Researcher: What surface does this antibody Fv cover on its target, a DUF600 family protein from an unclassified Agarivorans?

The target sequence is: MDQNSVELLQKIFEIIDSDLSSKGFDYLRFEYSCLRWDGLGMKECSLTFHDDEGLHEDCSIEDHKIHFLFDDLHREMKDRGEDWKSCFIIFEQGKVKTRFGYEENPPPW

The starting design is: VH: EVKLLESGPGLVAPSESLSITCTISGFSLTSNAVSWIRQPPGKGLEWLGVITSGGDTYFNSLFKSRLSITRDNSKSQVFLEMDSLQTDDTAMYYCAKVRFLAGLDYWGQGTSVTVSS VL: EIVMTQSPKFMSTSIGDRVNITCKATQNVGSYVTWYQQKPGQSPQALIFLADFRETGVPARFTGSGSGTDFTLTINNVKSEDLADYFCLQSYGYQATFGSGTKLEIK

Predicted starting complex, target first:
Amino acid sequence: MDQNSVELLQKIFEIIDSDLSSKGFDYLRFEYSCLRWDGLGMKECSLTFHDDEGLHEDCSIEDHKIHFLFDDLHREMKDRGEDWKSCFIIFEQGKVKTRFGYEENPPPW
Amino acid sequence: EVKLLESGPGLVAPSESLSITCTISGFSLTSNAVSWIRQPPGKGLEWLGVITSGGDTYFNSLFKSRLSITRDNSKSQVFLEMDSLQTDDTAMYYCAKVRFLAGLDYWGQGTSVTVSS
Amino acid sequence: EIVMTQSPKFMSTSIGDRVNITCKATQNVGSYVTWYQQKPGQSPQALIFLADFRETGVPARFTGSGSGTDFTLTINNVKSEDLADYFCLQSYGYQATFGSGTKLEIK
């Protein structure tokens, strides 16, 4: 992965981390996923996180710049032939894992 | 806290229909899909179908002609209907929450259905 | 439809051993494979999703690997509480399918 894409992923992480911290959550793990439907302009994204009280689901991110960062990330990667359709970001114990899915017709669920 | 709880009839006569209700809490049906799975006694898991966050349904082709999945978002309930039950439809029936594009992450405790005359 | 061929069907092992359970898909399913543990009398619980991401609270001795058609769940340093049935699930297709399952017994 090139340096520009790494920098964009770091900014995405910082937005998620800042959002959770500003709401007072001392999380242990978060999972962020995003599906892109090219041609329809639709996105579907989900944020969940765990703290010492359990799982928190259906969390929204108030800093809407995250959507533009994902668009930039997609453009940077697509220009190099990596036209991903889904992105998963998992943060736990100081480590970030990412997975991109490239299937032309990702499952609808 | 995410929870799913199945409620069904327990005993069903052959050729009759099955109705099972999955009541959920800790997540929204408008944002999350729910899947149905069954497990015959002493056997493996069989995926039955799913209702997506948008309300679309997909079914295991082996059961497609006998299955219906619907929901009531205001009651946080998902419904499984199955027609023309036979004794080999005896199983534990589960509902499970879908982690979007990543399988099933939370399961109900299951409800036992026995098909017997 | 996509068939998941899981092996072995049965395995008897000793505490401290390393166990490999495999699933092979009849077509490329990317990384859309989840591994489940089902202890006696319980519902299945997710261990590994997206082939190698560990679910919250799952011990590090459980690891997943593979992509495409060949997937492996590895249990390192088997413990008595690992007595269970194990299943893979592919969720790439419009219809998900489970592997047939592996019964793990501890000597």

Modeller: It covers strands bearing hydrophobic Leu35, Phe88 and Ile90 alongside basic Arg29, Lys97 and Arg99. It also reaches an acidic loop around Glu57 and a proline-rich tail ending in Trp109. The structures and binding effects here are computed, not observed. Numbering is sequential along each chain rather than by an antibody scheme. Binder residues are marked VH or VL, and unmarked residues are the target's.

Researcher: What does VH Asp105Gln do in CDR-H3?

Modeller: The aspartate has no stable contact with the target. Predicted binding is improved, and this mutant becomes the parent. Glutamine only grazes Leu55, so the benefit may come from removing a negative charge near the acidic loop.

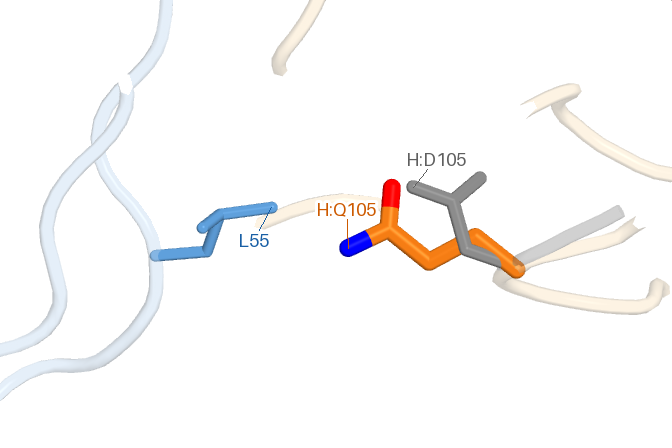
VH Asp105Gln is shown near Leu55, with the old side chain gray, the new one orange and the target blue. Each close-up shows one of several predicted models, with close polar atoms joined by dashes; a bond that most other predictions lack is treated as absent in the text.

Researcher: What about VH Ser31Arg in CDR-H1 with VL Ala96Arg in CDR-L3?

Modeller: The serine hydrogen-bonds to Asp58, and the alanine rests against Trp109. Predicted binding is essentially unchanged, so the parent stays. VH Arg31 forms a salt bridge with Asp58, and VL Arg96 bonds to the Trp109 backbone. VL Tyr94 loses its own bond to that backbone, so gains and losses may cancel.

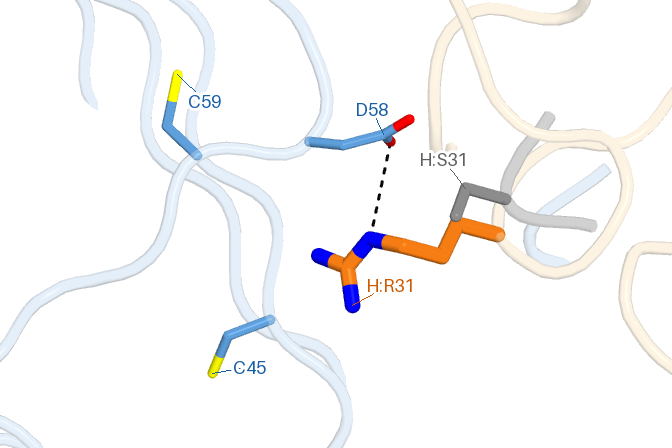
VH Ser31Arg is shown with Cys45, Asp58 and Cys59.

Researcher: And VH Ser31Arg with VH Phe100Leu and VL Thr56Val?

Modeller: The serine bonds to Asp58, the CDR-H3 phenylalanine lies against Leu35, and the CDR-L2 threonine bonds to Arg29 and touches His50. The predicted effect is positive, and all three enter the parent. Arginine meets Asp58 and the Cys59 backbone, leucine contacts Glu44 and Ser46, and valine sits against Arg29 and His50. The overall fit may be closer, but no single mutation can take the credit.

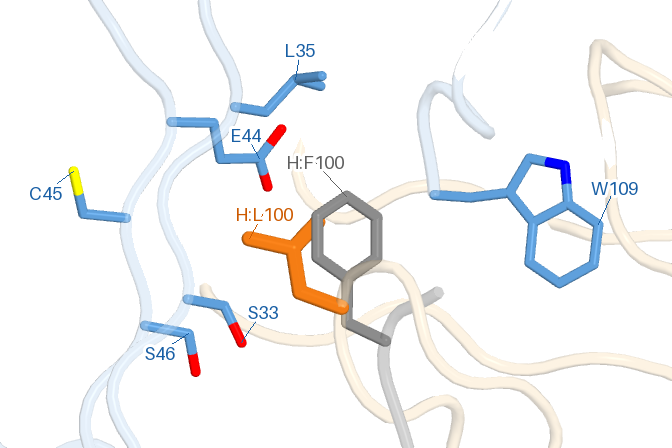
VH Phe100Leu is shown with Leu35, Glu44, Ser46 and Trp109.

Researcher: How does VL Leu50Glu fare in CDR-L2?

Modeller: The leucine covers Phe88, and its backbone bonds to Arg99. Predicted binding is sharply reduced. Glutamate keeps both contacts and adds a salt bridge to Arg99, which probably cannot repay the cost of burying a charge against an aromatic ring.

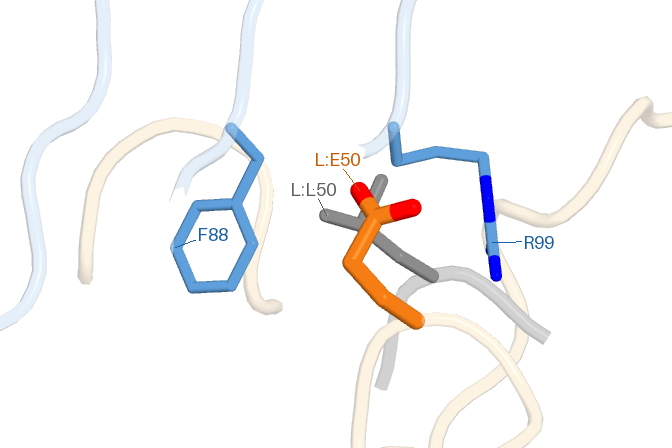
VL Leu50Glu is shown with Phe88 and Arg99.

Researcher: What happens with VH Ser28Gly, VH Leu100Gly and VL Tyr92Ile?

Modeller: The serine's backbone bonds to Asp58, the leucine touches Glu44 and Ser46, and the tyrosine contacts Glu103 and Asn105. The combination is predicted to impair binding severely. Both glycines make only marginal contact, and isoleucine keeps Glu103 but loses Asn105. Lost packing and more flexible loops are plausible causes.

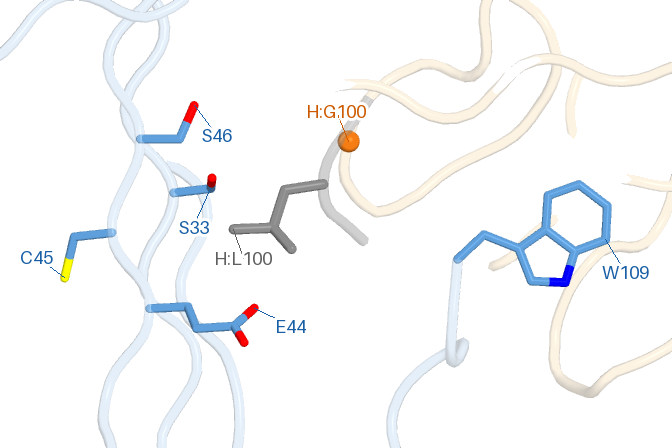
VH Leu100Gly is shown with Glu44, Ser46 and Trp109.

Researcher: And VL Gly93Thr in CDR-L3?

Modeller: The glycine shares a backbone hydrogen bond with Asn105. Predicted binding is about the same, and the mutation is not kept. Threonine merely brushes Trp109, while a new bond from VL Tyr32 to Glu103 may offset the lost one.

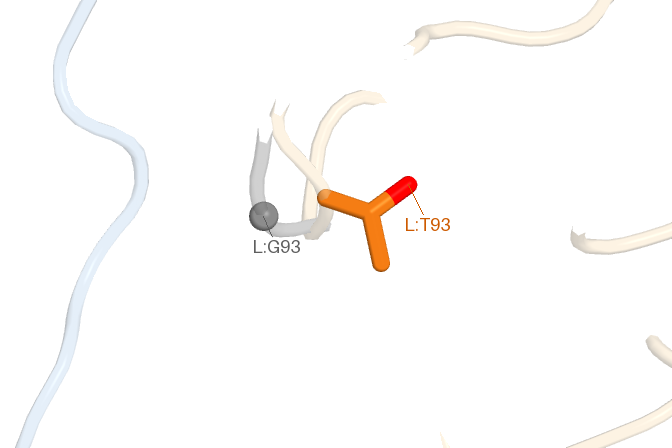
VL Gly93Thr is shown with the old binder laid onto the new pose.

Researcher: What about VH Leu100Tyr, VL Ser91Pro and VL Tyr94Gly?

Modeller: The leucine contacts Glu44 and Ser46, the serine Trp109, and the tyrosine Pro108. The predicted effect is negative. VH Tyr100 reaches Leu35 and the tail, but the proline and glycine hardly engage Trp109. A looser CDR-L3 grip may outweigh the new contacts.

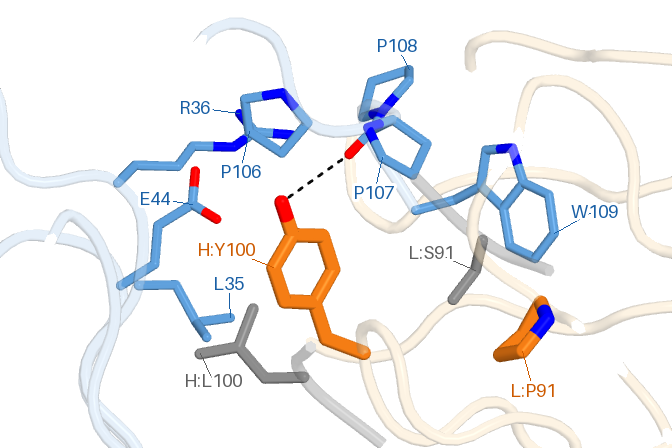
VH Leu100Tyr and VL Ser91Pro are shown with Leu35, Glu44 and Pro106 through Trp109.

Researcher: How does VL Gly30Asn in CDR-L1 combine with VL Ala96Arg?

Modeller: The glycine skims Glu103, and the alanine touches Trp109. Predicted binding is improved, making this mutant the parent. Asparagine hydrogen-bonds to Glu103, while arginine lies against Trp109 and bonds to its backbone. Either bond could contribute, although the earlier mutant containing VL Ala96Arg shows no gain.

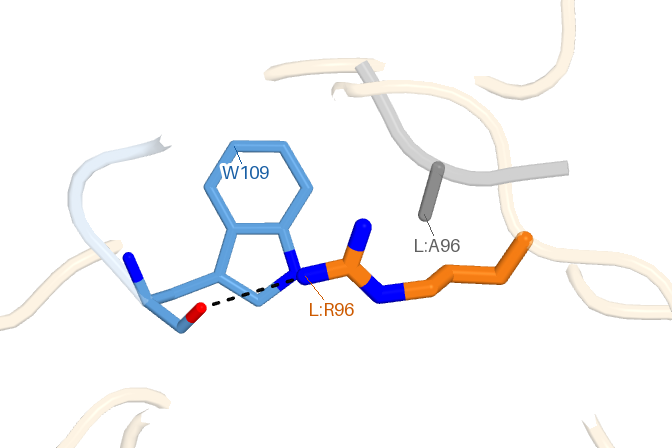
VL Ala96Arg is shown with Trp109.

Researcher: What do VH Leu101Tyr and VL Phe49Pro do together?

Modeller: The CDR-H3 leucine rests on Leu35, and the framework phenylalanine on Ile90. Predicted binding is greatly reduced. The complex cannot be modelled reliably, so there are no new contacts to interpret. Tyrosine might crowd the site, or proline might distort the framework.

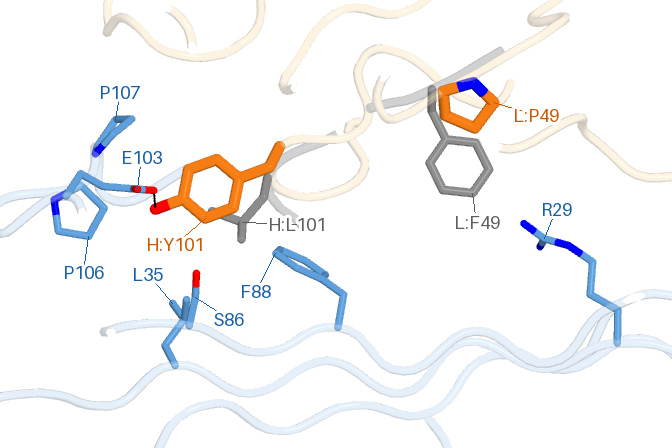
VH Leu101Tyr and VL Phe49Pro are shown with Arg29, Leu35, Ser86 and Phe88.

Researcher: And VH Tyr58Phe in CDR-H2?

Modeller: The tyrosine lies against Pro108 and Trp109. The predicted effect is neutral, and the parent stays. Phenylalanine preserves both contacts, suggesting that the hydroxyl adds little.

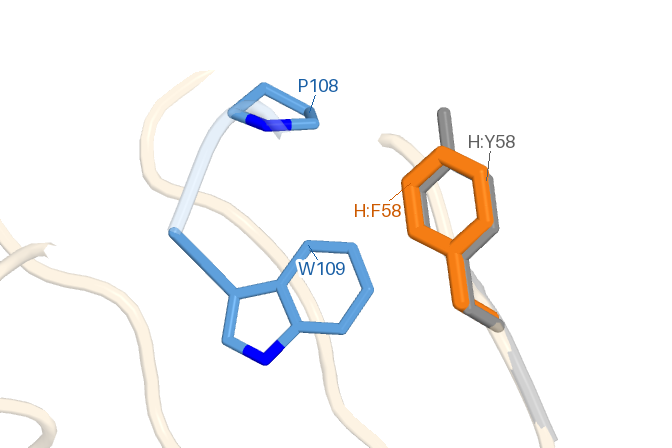
VH Tyr58Phe is shown with Pro108 and Trp109.

Researcher: What about VH Arg31Tyr with VL Phe53Glu?

Modeller: The arginine now forms salt bridges with Glu57 and Asp58, and the CDR-L2 phenylalanine spans Ile90, Lys97, Thr98 and Arg99. The predicted effect is strongly negative. Tyrosine makes only glancing contacts, while glutamate touches Ile90 and pairs with Lys97 and Arg99. These new salt bridges apparently cannot replace the old ones together with the ring's broad packing.

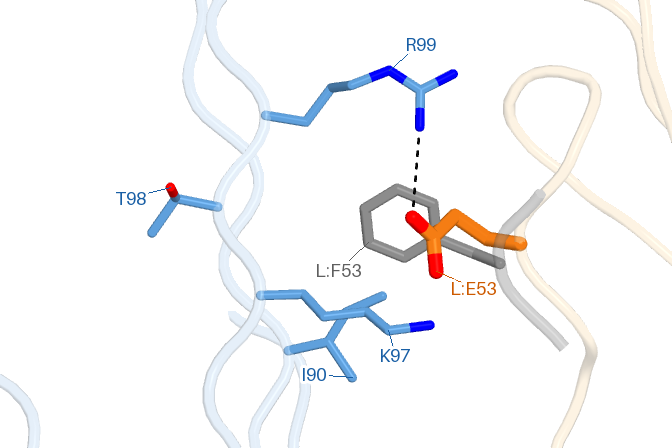
VL Phe53Glu is shown with Ile90, Lys97, Thr98 and Arg99.

Researcher: How does VH Leu101Glu fare?

Modeller: The leucine contacts Leu35. This mutation is predicted to impair binding greatly. Glutamate still meets Leu35 and gains a backbone bond to Trp109, but VH Trp47 loses Trp109, and VH Ser53 and VH Leu100 lose Glu44. A charge at this hydrophobic spot probably unsettles its surroundings.

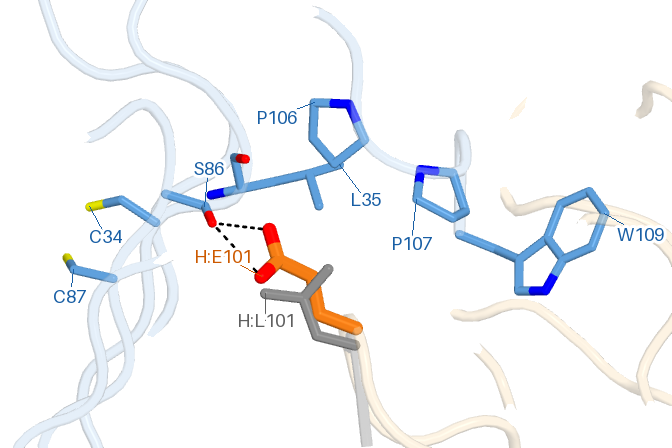
VH Leu101Glu is shown with Leu35, Ser86, Pro107 and Trp109.

Researcher: And VL Arg96Glu?

Modeller: The arginine presses against Trp109 and bonds to its backbone. Predicted binding is reduced. Glutamate makes a hydrogen bond to Trp109 but loses the packing. Because Trp109 ends the modelled chain, its terminal carboxylate may also repel an acid.

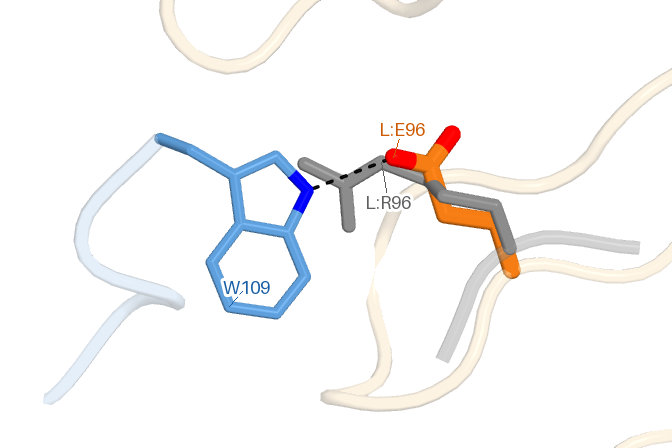
VL Arg96Glu is shown with Trp109.

Researcher: What happens with VH Ser53Gly, VL Phe53Val and VL Tyr94Glu?

Modeller: The serine bonds to Glu44, the phenylalanine covers Ile90 and Lys97 through Arg99, and the tyrosine lines Pro107 through Trp109. Together the mutations are predicted to impair binding. Glycine has no lasting contact, valine reaches only Ile90, and glutamate just grazes Trp109. Any of these losses could be responsible.

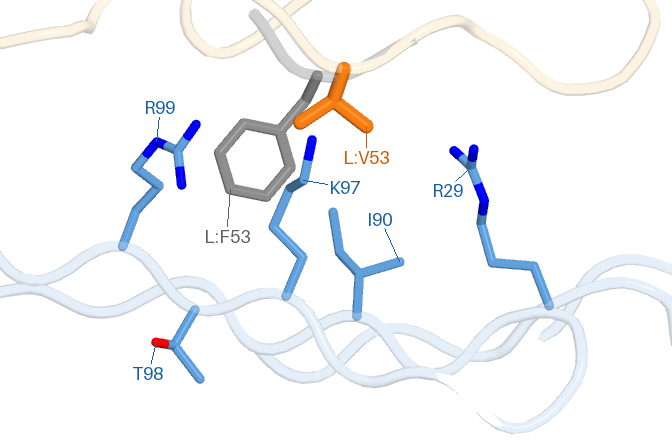
VL Phe53Val is shown with Arg29, Ile90 and Lys97 through Arg99.

Researcher: What about VH Ser28Ala, VH Tyr58Thr and VL Tyr92Phe?

Modeller: VH Tyr58 lies on Pro108 and Trp109, whereas the serine now only brushes Glu57, and VL Tyr92 only Glu103. Predicted binding is roughly unchanged, and none is kept. The alanine's backbone bonds to Glu57, and the other two touch the tail lightly. The VH Tyr58 ring may be dispensable, or its loss may be offset.

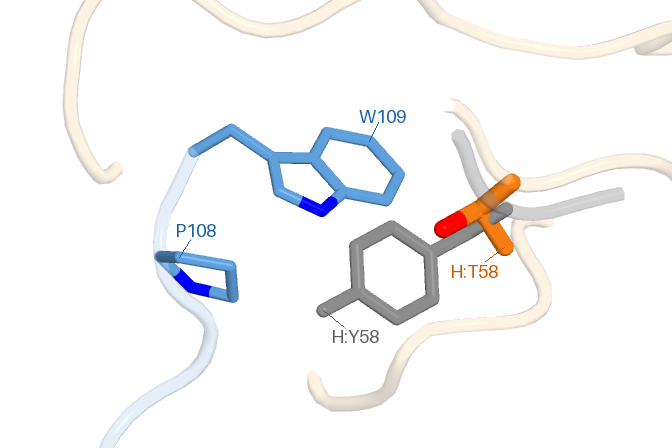
VH Tyr58Thr is shown with Pro108 and Trp109.

Researcher: What does VL Phe53His do?

Modeller: The phenylalanine spans Ile90 and Lys97 through Arg99. The predicted effect is negative. Histidine retains only Ile90, and with no other mutation present, this suggests the site prefers a larger, less polar ring.

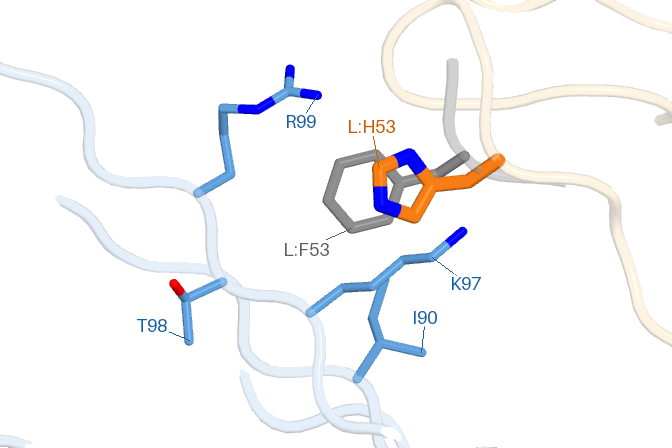
VL Phe53His is shown with Ile90, Lys97, Thr98 and Arg99.

Researcher: And VH Tyr58Met, VL Gly93Tyr and VL Arg96Lys?

Modeller: The tyrosine contacts Pro108 and Trp109, the glycine skims Pro107 and Trp109, and the arginine holds Trp109. Predicted binding is about level, so the parent stays. Methionine keeps Trp109, the new tyrosine brushes Pro107, and lysine reproduces the arginine's packing and backbone bond. Either basic residue seems to serve.

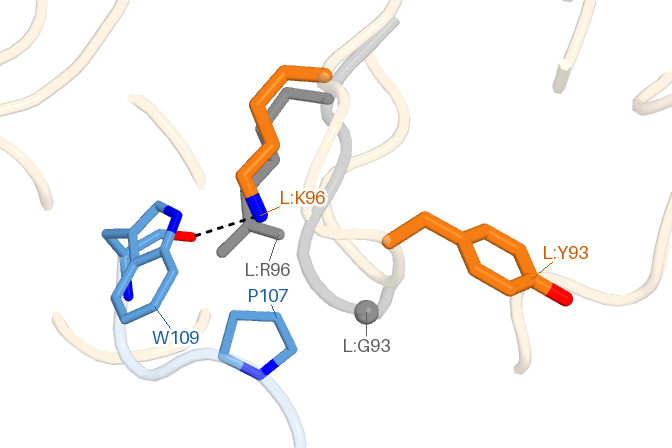
VL Arg96Lys and VL Gly93Tyr are shown with Pro107 and Trp109.

Researcher: How do VH Arg31His, VH Val50Lys and VL Gly93Tyr fare?

Modeller: The arginine pairs with Glu57 and Asp58, the CDR-H2 valine sits against Trp109, and the glycine skims the tail. Predicted binding is sharply reduced. Histidine loses the salt bridges, lysine bonds to the Pro108 backbone, and tyrosine makes no stable contact. VH Trp47 and VH Tyr58 also lose Trp109, suggesting that lysine disrupts the hydrophobic pocket, though its effect is not isolated.

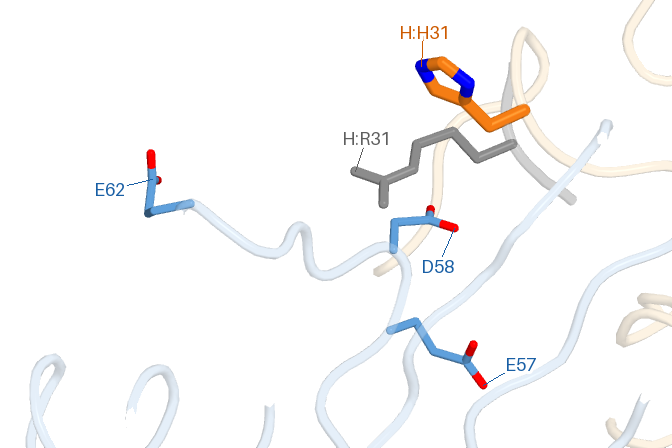
VH Arg31His is shown with Glu57, Asp58 and Glu62.

Researcher: Which design is best overall?

Modeller: It carries VH Ser31Arg, VH Phe100Leu, VH Asp105Gln, VL Gly30Asn, VL Thr56Val and VL Ala96Arg. Predicted binding is greatly improved over the start, and the interface is modelled with confidence.

Its sequence is: VH: EVKLLESGPGLVAPSESLSITCTISGFSLTRNAVSWIRQPPGKGLEWLGVITSGGDTYFNSLFKSRLSITRDNSKSQVFLEMDSLQTDDTAMYYCAKVRLLAGLQYWGQGTSVTVSS VL: EIVMTQSPKFMSTSIGDRVNITCKATQNVNSYVTWYQQKPGQSPQALIFLADFREVGVPARFTGSGSGTDFTLTINNVKSEDLADYFCLQSYGYQRTFGSGTKLEIK

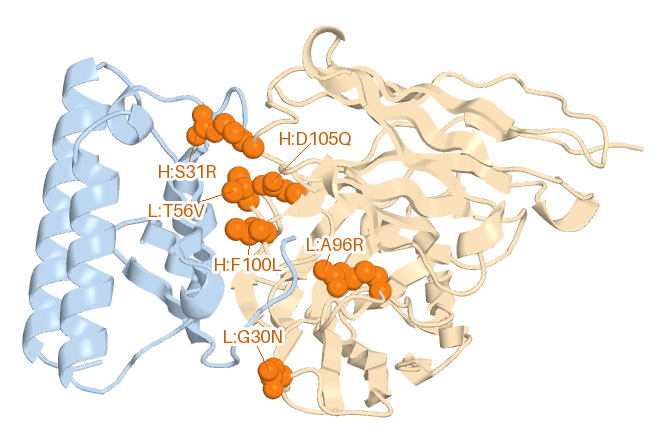
The final complex is shown with the target pale blue, the binder pale orange and the side chains that differ from the start as orange spheres.

Researcher: What does this target want from a binder?

Modeller: The predictions favor hydrophobic side chains on the strands: VH Leu101 on Leu35, VL Leu50 on Phe88, and VL Phe53 across Ile90 and Lys97 through Arg99. Single mutations support all three. At Trp109, they favor a nonpolar pocket including VH Trp47 and VH Val50, with VL Tyr94 along the tail and arginine or lysine at VL position 96. VH position 58 and VL position 93 appear more tolerant.

Evidence from combined mutations also favors VH Arg31 facing Glu57 and Asp58, VH Leu100 and VL Val56 for packing, and VL Asn30 bonding to Glu103. At VH position 105, neutral glutamine is preferred to aspartate.

The predictions argue against trimming packing residues to glycine, putting an acid beside Trp109, or placing charges at hydrophobic contacts, even where a new salt bridge can form.